# Side-chain swaps in an antibody Fv designed against FliS

The target was the flagellar export chaperone FliS from Nocardioides.

Target sequence: MTSMQSNARSAYTQNAVGTASPSTLLVMLFDRLVLDCERGLRATMARDNLEANKQYVHAQSIVSHLQGSLDPEGWSGGRELMALYAYLQRRLIQANVRHDVKVGREVVALTRHLRDTWKRAAQLVDQGAS

Starting Fv, numbered sequentially along each chain: VH: EVQLQQSGPELVKPGASVKMSCKASGYDFTDYGMHWVKQKPGQGLEWIGYIDPDDGSTKYNEKFKGKATLTSDKSSSTAYMELSSLTSEDSAVYYCARLDADSYWGQGTLVTVSA VL: DIVMTQSPATLSVTPGDRVSLSCRASQSIIGLLHWYRQKSHESPRLLIKYDNTLESGIPSRFSGSGSGSDFTLSINSVEPEDVGVYYCQNIFPGSYTFGSGTKLEIK

Structure prediction before any mutation:
Amino acid sequence: MTSMQSNARSAYTQNAVGTASPSTLLVMLFDRLVLDCERGLRATMARDNLEANKQYVHAQSIVSHLQGSLDPEGWSGGRELMALYAYLQRRLIQANVRHDVKVGREVVALTRHLRDTWKRAAQLVDQGAS
Amino acid sequence: EVQLQQSGPELVKPGASVKMSCKASGYDFTDYGMHWVKQKPGQGLEWIGYIDPDDGSTKYNEKFKGKATLTSDKSSSTAYMELSSLTSEDSAVYYCARLDADSYWGQGTLVTVSA
Amino acid sequence: DIVMTQSPATLSVTPGDRVSLSCRASQSIIGLLHWYRQKSHESPRLLIKYDNTLESGIPSRFSGSGSGSDFTLSINSVEPEDVGVYYCQNIFPGSYTFGSGTKLEIK
């Protein structure tokens, strides 16, 4: 748990915003990504295609930022994480274009897992200084 | 209530093909992918593949490419698996399963390949 | 396809024992792993989702932990009803392979 979580955080630090801590920024991005996907799914189920498109396109921009910030060689799981982000991009497009509820549910589950994993990693690093 | 009802047992000869069915009820069939799993007697679970019933797309375990063919019929909410060129190694119970946030499994279809 | 390796193959225990079952993926799967128990003559039952999230209705004596490629299912006090075969499953997109299973027995 701890070594992967620490390594994943290190993989992103080179590209973090200079005024906020890298862990704070990543937690905010993952929280918003999850919210976008949840809102996109809810809108799709309500047949509100304009709202679903807005949310899923915003989710795609967050995934693009995470892809651009990731050094896939910075830790042992980096290439697999990059592959997962590429998969998420494809599934976000499919959820939006096809109005596909099953794909939307998958994307919500995957993004929640990533957020929860990263939140645990951020908490362990913060507590490790004491 | 979600149910996956599989077709009955099959006794088949080597070299033949068999097609089995999995009828889904209690949910919107196209909202979830359908997985197929093999279990030889007294042995472990082997993932065969899945089908997306909405567009018919499939993904297979490499071990089962050329052996298994997955299809589905939206109008009857039924998934199908065909096994070709049967040998004794294909004798097993075959499950369909909806493997998402929840887990639903059919009761299994026993296939026996016997000369 | 991602290979899932489980150990031990069989584990014989006394009720009340604390046990740990191991599962290793051939590559990082970023915690995308489920755990199942299959009792004799039954379909598998989901126990743990996404390496560490307990499925509804599963007793709290079950827990999961892990990292990128190494995962553990723990039972902190085994009960006789826990007899069965435990499988891990990779759920990393593109391959949904199972481990070989660990058979849990009561002495």

All structures and effects on binding described here were predicted by computation, and none was measured at the bench.

1. The first mutant carried light I30L in CDR-L1, where the isoleucine lay against target E80, L81 and L84 and made a backbone hydrogen bond to target H113. It was expected to be a stronger binder than the starting design, and the swap was kept. Leucine preserved the same contacts, so any advantage probably lay in shape: branching farther from the backbone, it may have fitted this largely nonpolar patch more comfortably.

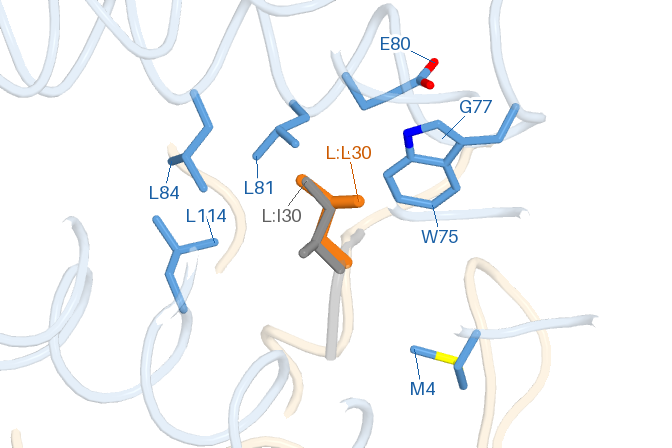
Light I30L with target M4, W75, G77, E80, L81, L84 and L114, showing the old side chain in gray, the new one in orange and the target's residues in blue. In every panel, a dashed line is a polar contact in that particular model; only those that persist from model to model count as bonds in the text.

2. Light Y96K replaced a CDR-L3 tyrosine that only grazed target Y87 and E106. The result was expected to be a weaker binder than the best design so far and was set aside. Lysine found no lasting partner on the target, despite the nearby glutamate. The ring may have helped support the loop in a way that a flexible, charged chain could not.

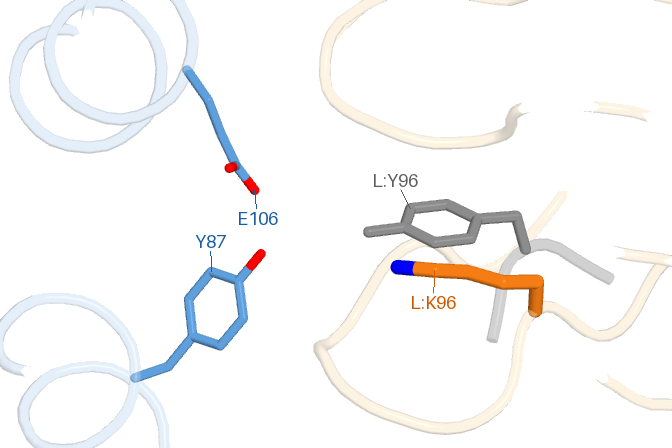
Light Y96K with target Y87 and E106.

3. In CDR-L2, light Y50T changed a tyrosine that rested on target H113. This mutant was expected to be a much weaker binder and was dropped. Threonine still reached H113, but light L32 lost its contact with target L84. A broad ring probably covered the histidine better and helped seat the neighboring light-chain residues.

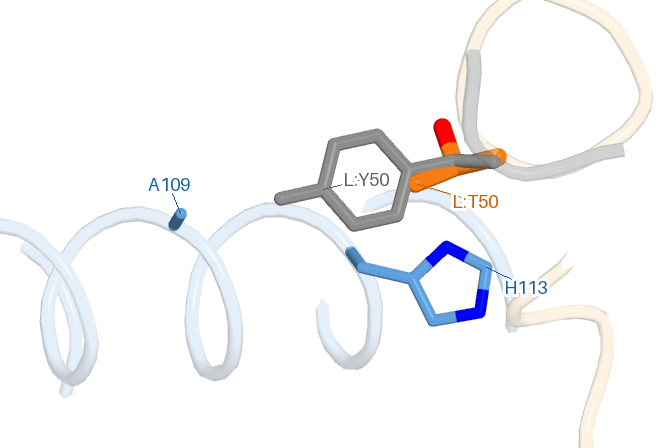
Light Y50T with target A109 and H113.

4. Heavy G33Y added a side chain in CDR-H1, where glycine had scarcely touched target K102. A stronger binder was expected, and the swap was carried forward. The tyrosine lay against K102 and formed a hydrogen bond with target R91. Elsewhere, heavy D31 gained a backbone hydrogen bond to target R105 and light Y50 met target A109, while heavy D55 lost its salt bridge to target R98 and light F92 left target L84. The ring likely filled vacant space beside the lysine's hydrocarbon stem while presenting its hydroxyl to the arginine.

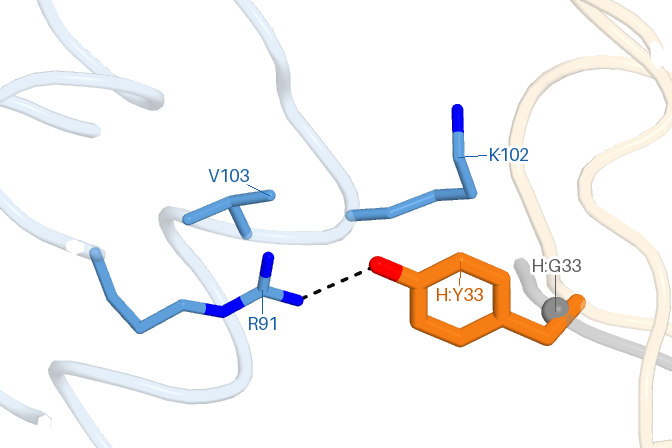
Heavy G33Y with target R91, K102 and V103.

5. Heavy D52Q altered a CDR-H2 aspartate that packed and formed a salt bridge with target K102, while also lying near the like-charged target D100. The mutant was expected to be a far weaker binder and was not kept. The model could not place it on the target with confidence, so its contacts were unknown. Losing the attraction to K102 plausibly cost more than was saved by removing the repulsion from D100.

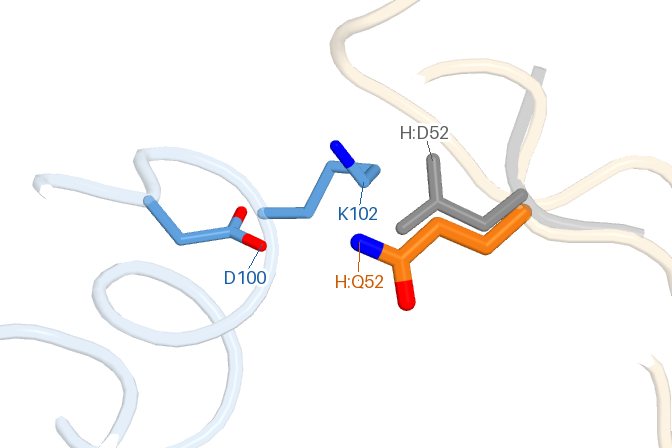
Heavy D52Q, laid onto the earlier design's pose, with target D100 and K102.

6. Light L30K exchanged the leucine that sat against target E80, L81 and L84, its backbone bonded to target H113. Compared with the best design so far, it was expected to be a much weaker binder, and leucine stayed. No reliable binding arrangement emerged. Although lysine could in principle pair with E80, burying a charge beside the target's leucines was probably too costly.

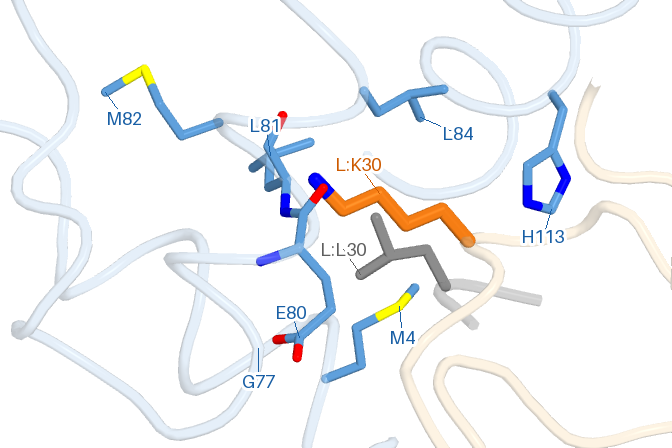
Light L30K, laid onto the earlier design's pose, with target M4, G77, E80, L81, M82, L84 and H113.

7. Heavy Y32L replaced the CDR-H1 tyrosine that both lay along target R105 and hydrogen-bonded to it. A far weaker binder was expected, so the swap was discarded. Leucine merely brushed target K102, and the backbone bond from heavy D31 to R105 also disappeared. With neither a flat ring nor a polar tip, leucine seemed to offer the arginine little.

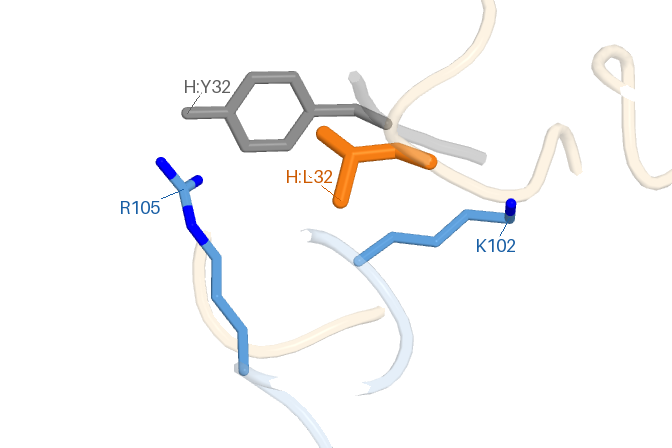
Heavy Y32L with target K102 and R105.

8. Light L30V shortened the side chain facing target E80, L81 and L84, at the position whose backbone bonded to target H113. The mutant was expected to be a much weaker binder and was dropped. Valine retained these contacts and even touched target M4, although heavy D31 lost its bond to target R105. The contacts alone did not explain so large an effect. Valine and isoleucine both branch next to the backbone, and both fared worse than leucine, suggesting that this patch favored leucine's particular shape and reach.

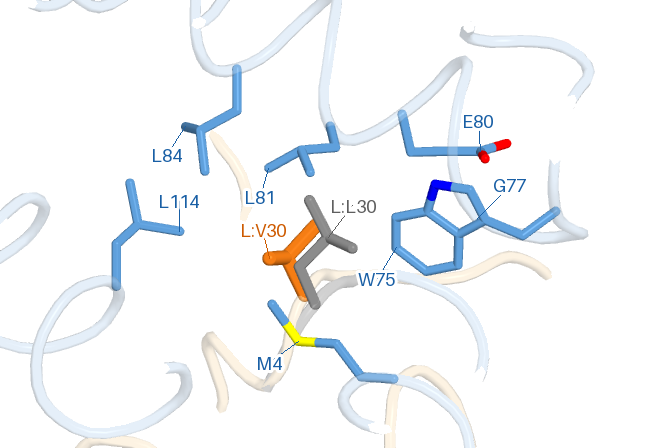
Light L30V with target M4, W75, G77, E80, L81, L84 and L114.

9. Heavy T30N changed a CDR-H1 threonine whose backbone hydrogen-bonded to target K102. It was expected to be about as strong a binder as the best design so far and was not adopted. Asparagine made only glancing contact with K102, and the bond between heavy D31 and target R105 was absent too. These backbone bonds therefore appeared to contribute little by themselves.

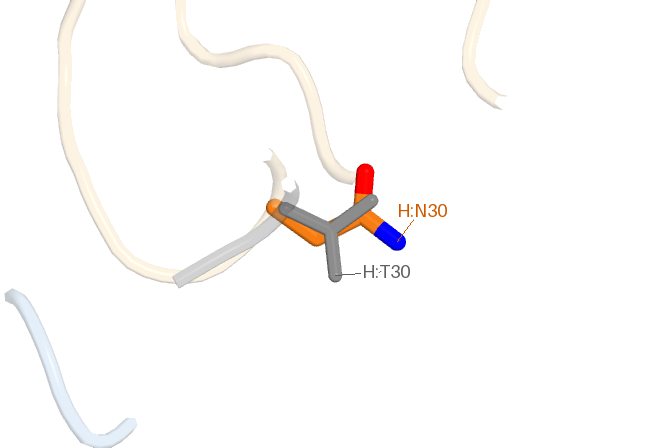
Heavy T30N, with no target residue close enough to be drawn.

10. Next door, heavy D31T replaced the aspartate whose backbone bonded to target R105. A comparable binder was expected, and aspartate was retained. Threonine made the same bond, while light Y50 slipped away from target A109. Because the position engaged the target through its main chain, the side-chain charge probably mattered little.

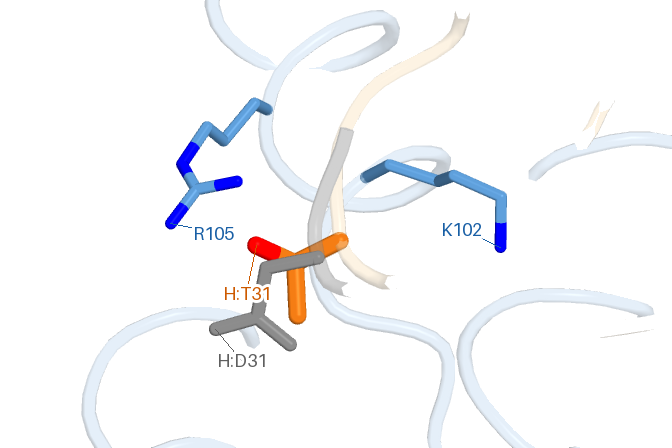
Heavy D31T with target K102 and R105.

11. Light Q27D altered a CDR-L1 glutamine in slight contact with target E80. This mutant was expected to be a far weaker binder and was set aside. Aspartate held no stable contact with the target, and heavy D31 lost its bond to target R105. Repulsion from E80 was a plausible cause, though such marginal contact left the size of the effect unexplained.

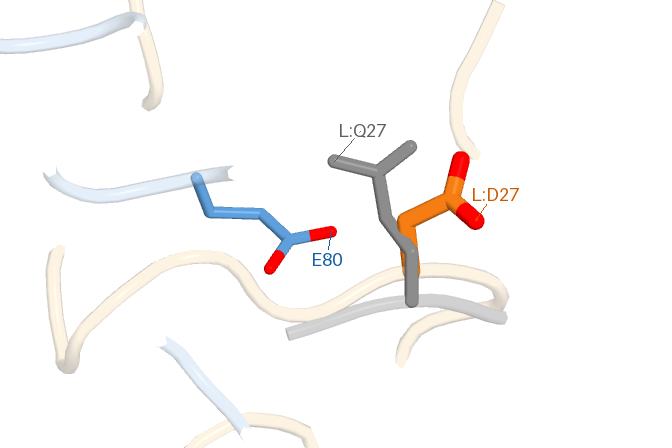
Light Q27D with target E80.

12. Light L33I changed a CDR-L1 leucine that had no persistent contact with the target. The mutant was expected to be a stronger binder and became the best design so far. Isoleucine made no such contact either, so the interface offered no direct explanation. Altered packing beneath the loop may have helped position light L30 and L32.

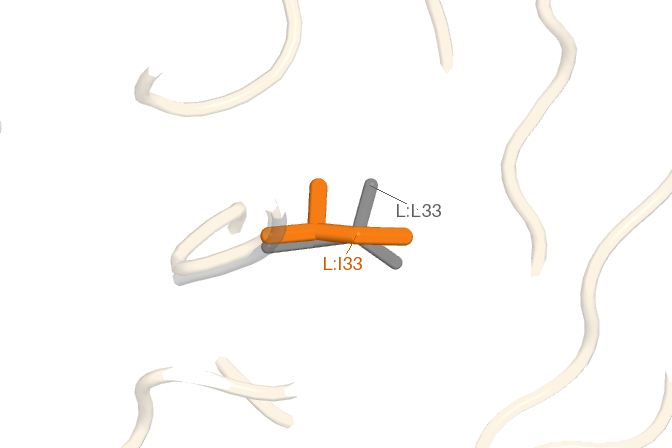
Light L33I, with no target residue close enough to be drawn.

13. Heavy S57E replaced a CDR-H2 serine that did not consistently reach the target. It was expected to be an about equally strong binder, and the swap was not taken up. Glutamate formed a salt bridge with target R98, heavy D31 met target V101, and light F92 returned to target L84, but heavy Y32 lost its hydrogen bond to target R105. The gains and the loss may have cancelled, or the salt bridge may have been too exposed to water to add much.

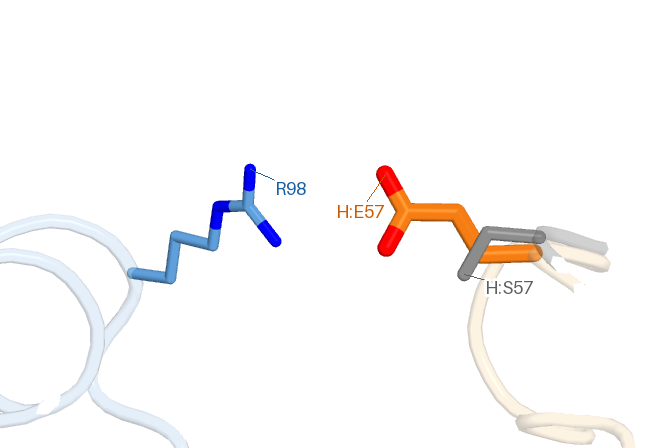
Heavy S57E with target R98.

14. Heavy Y32E put an acid in place of the tyrosine that lay along target R105 and hydrogen-bonded to it. A weaker binder was expected, and tyrosine stayed. Glutamate formed a salt bridge with R105 but did not reproduce the packing. Taken with the larger setback from leucine, this suggested that the arginine favored a polar partner, and most of all one that also offered a flat ring.

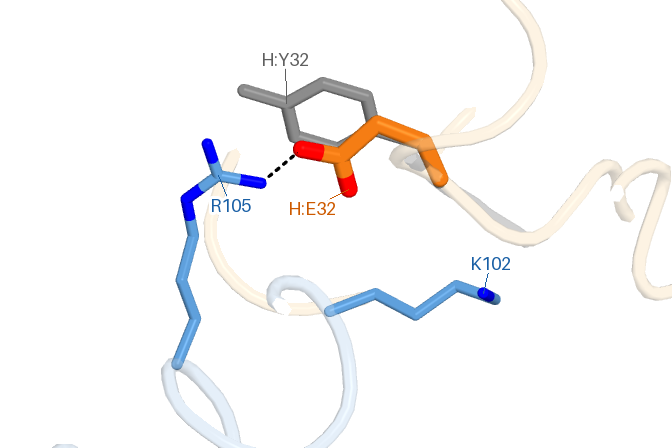
Heavy Y32E with target K102 and R105.

The best design overall combined light I30L, heavy G33Y and light L33I. It was expected to be a much stronger binder than the starting Fv, and its interface was modelled with confidence.

Final sequence: VH: EVQLQQSGPELVKPGASVKMSCKASGYDFTDYYMHWVKQKPGQGLEWIGYIDPDDGSTKYNEKFKGKATLTSDKSSSTAYMELSSLTSEDSAVYYCARLDADSYWGQGTLVTVSA VL: DIVMTQSPATLSVTPGDRVSLSCRASQSILGLIHWYRQKSHESPRLLIKYDNTLESGIPSRFSGSGSGSDFTLSINSVEPEDVGVYYCQNIFPGSYTFGSGTKLEIK

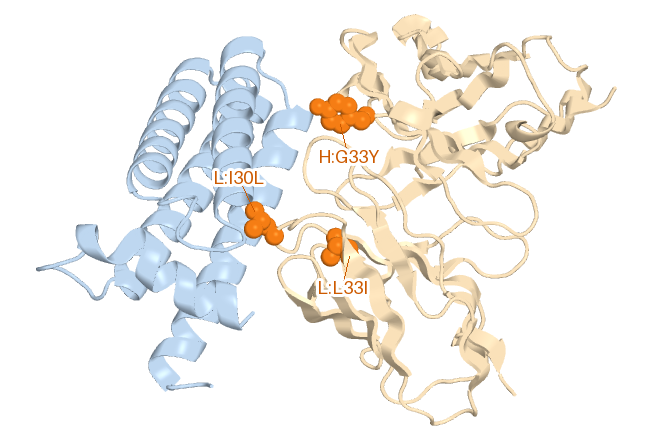
The whole final complex, with the target in pale blue, the binder in pale orange and the side chains that differ from the start as orange spheres.

The predictions favored a binder that met two different surfaces of FliS. On the largely nonpolar helical surface, they favored leucine at light 30 against target E80, L81 and L84, and a large ring at light 50 over target A109 and H113. Light L32, F92 and P93 added packing there but were not varied. Away from direct contact, isoleucine was preferred to leucine at light 33. On the basic surface, the predictions favored tyrosine at heavy 32 against target R105, tyrosine at heavy 33 reaching target R91 and K102, and aspartate at heavy 52 paired with K102. Heavy 30, 31 and 57 tolerated the swaps tried without benefiting from them.

The predictions disfavored lysine or valine at light 30, aspartate at light 27 near target E80, loss of the charge at heavy 52, and removal of the rings at heavy 32, light 50 or light 96. Adding a salt bridge did not in itself improve predicted binding, and the modelled target seemed to reward well-fitted leucine and tyrosine side chains more than extra charge.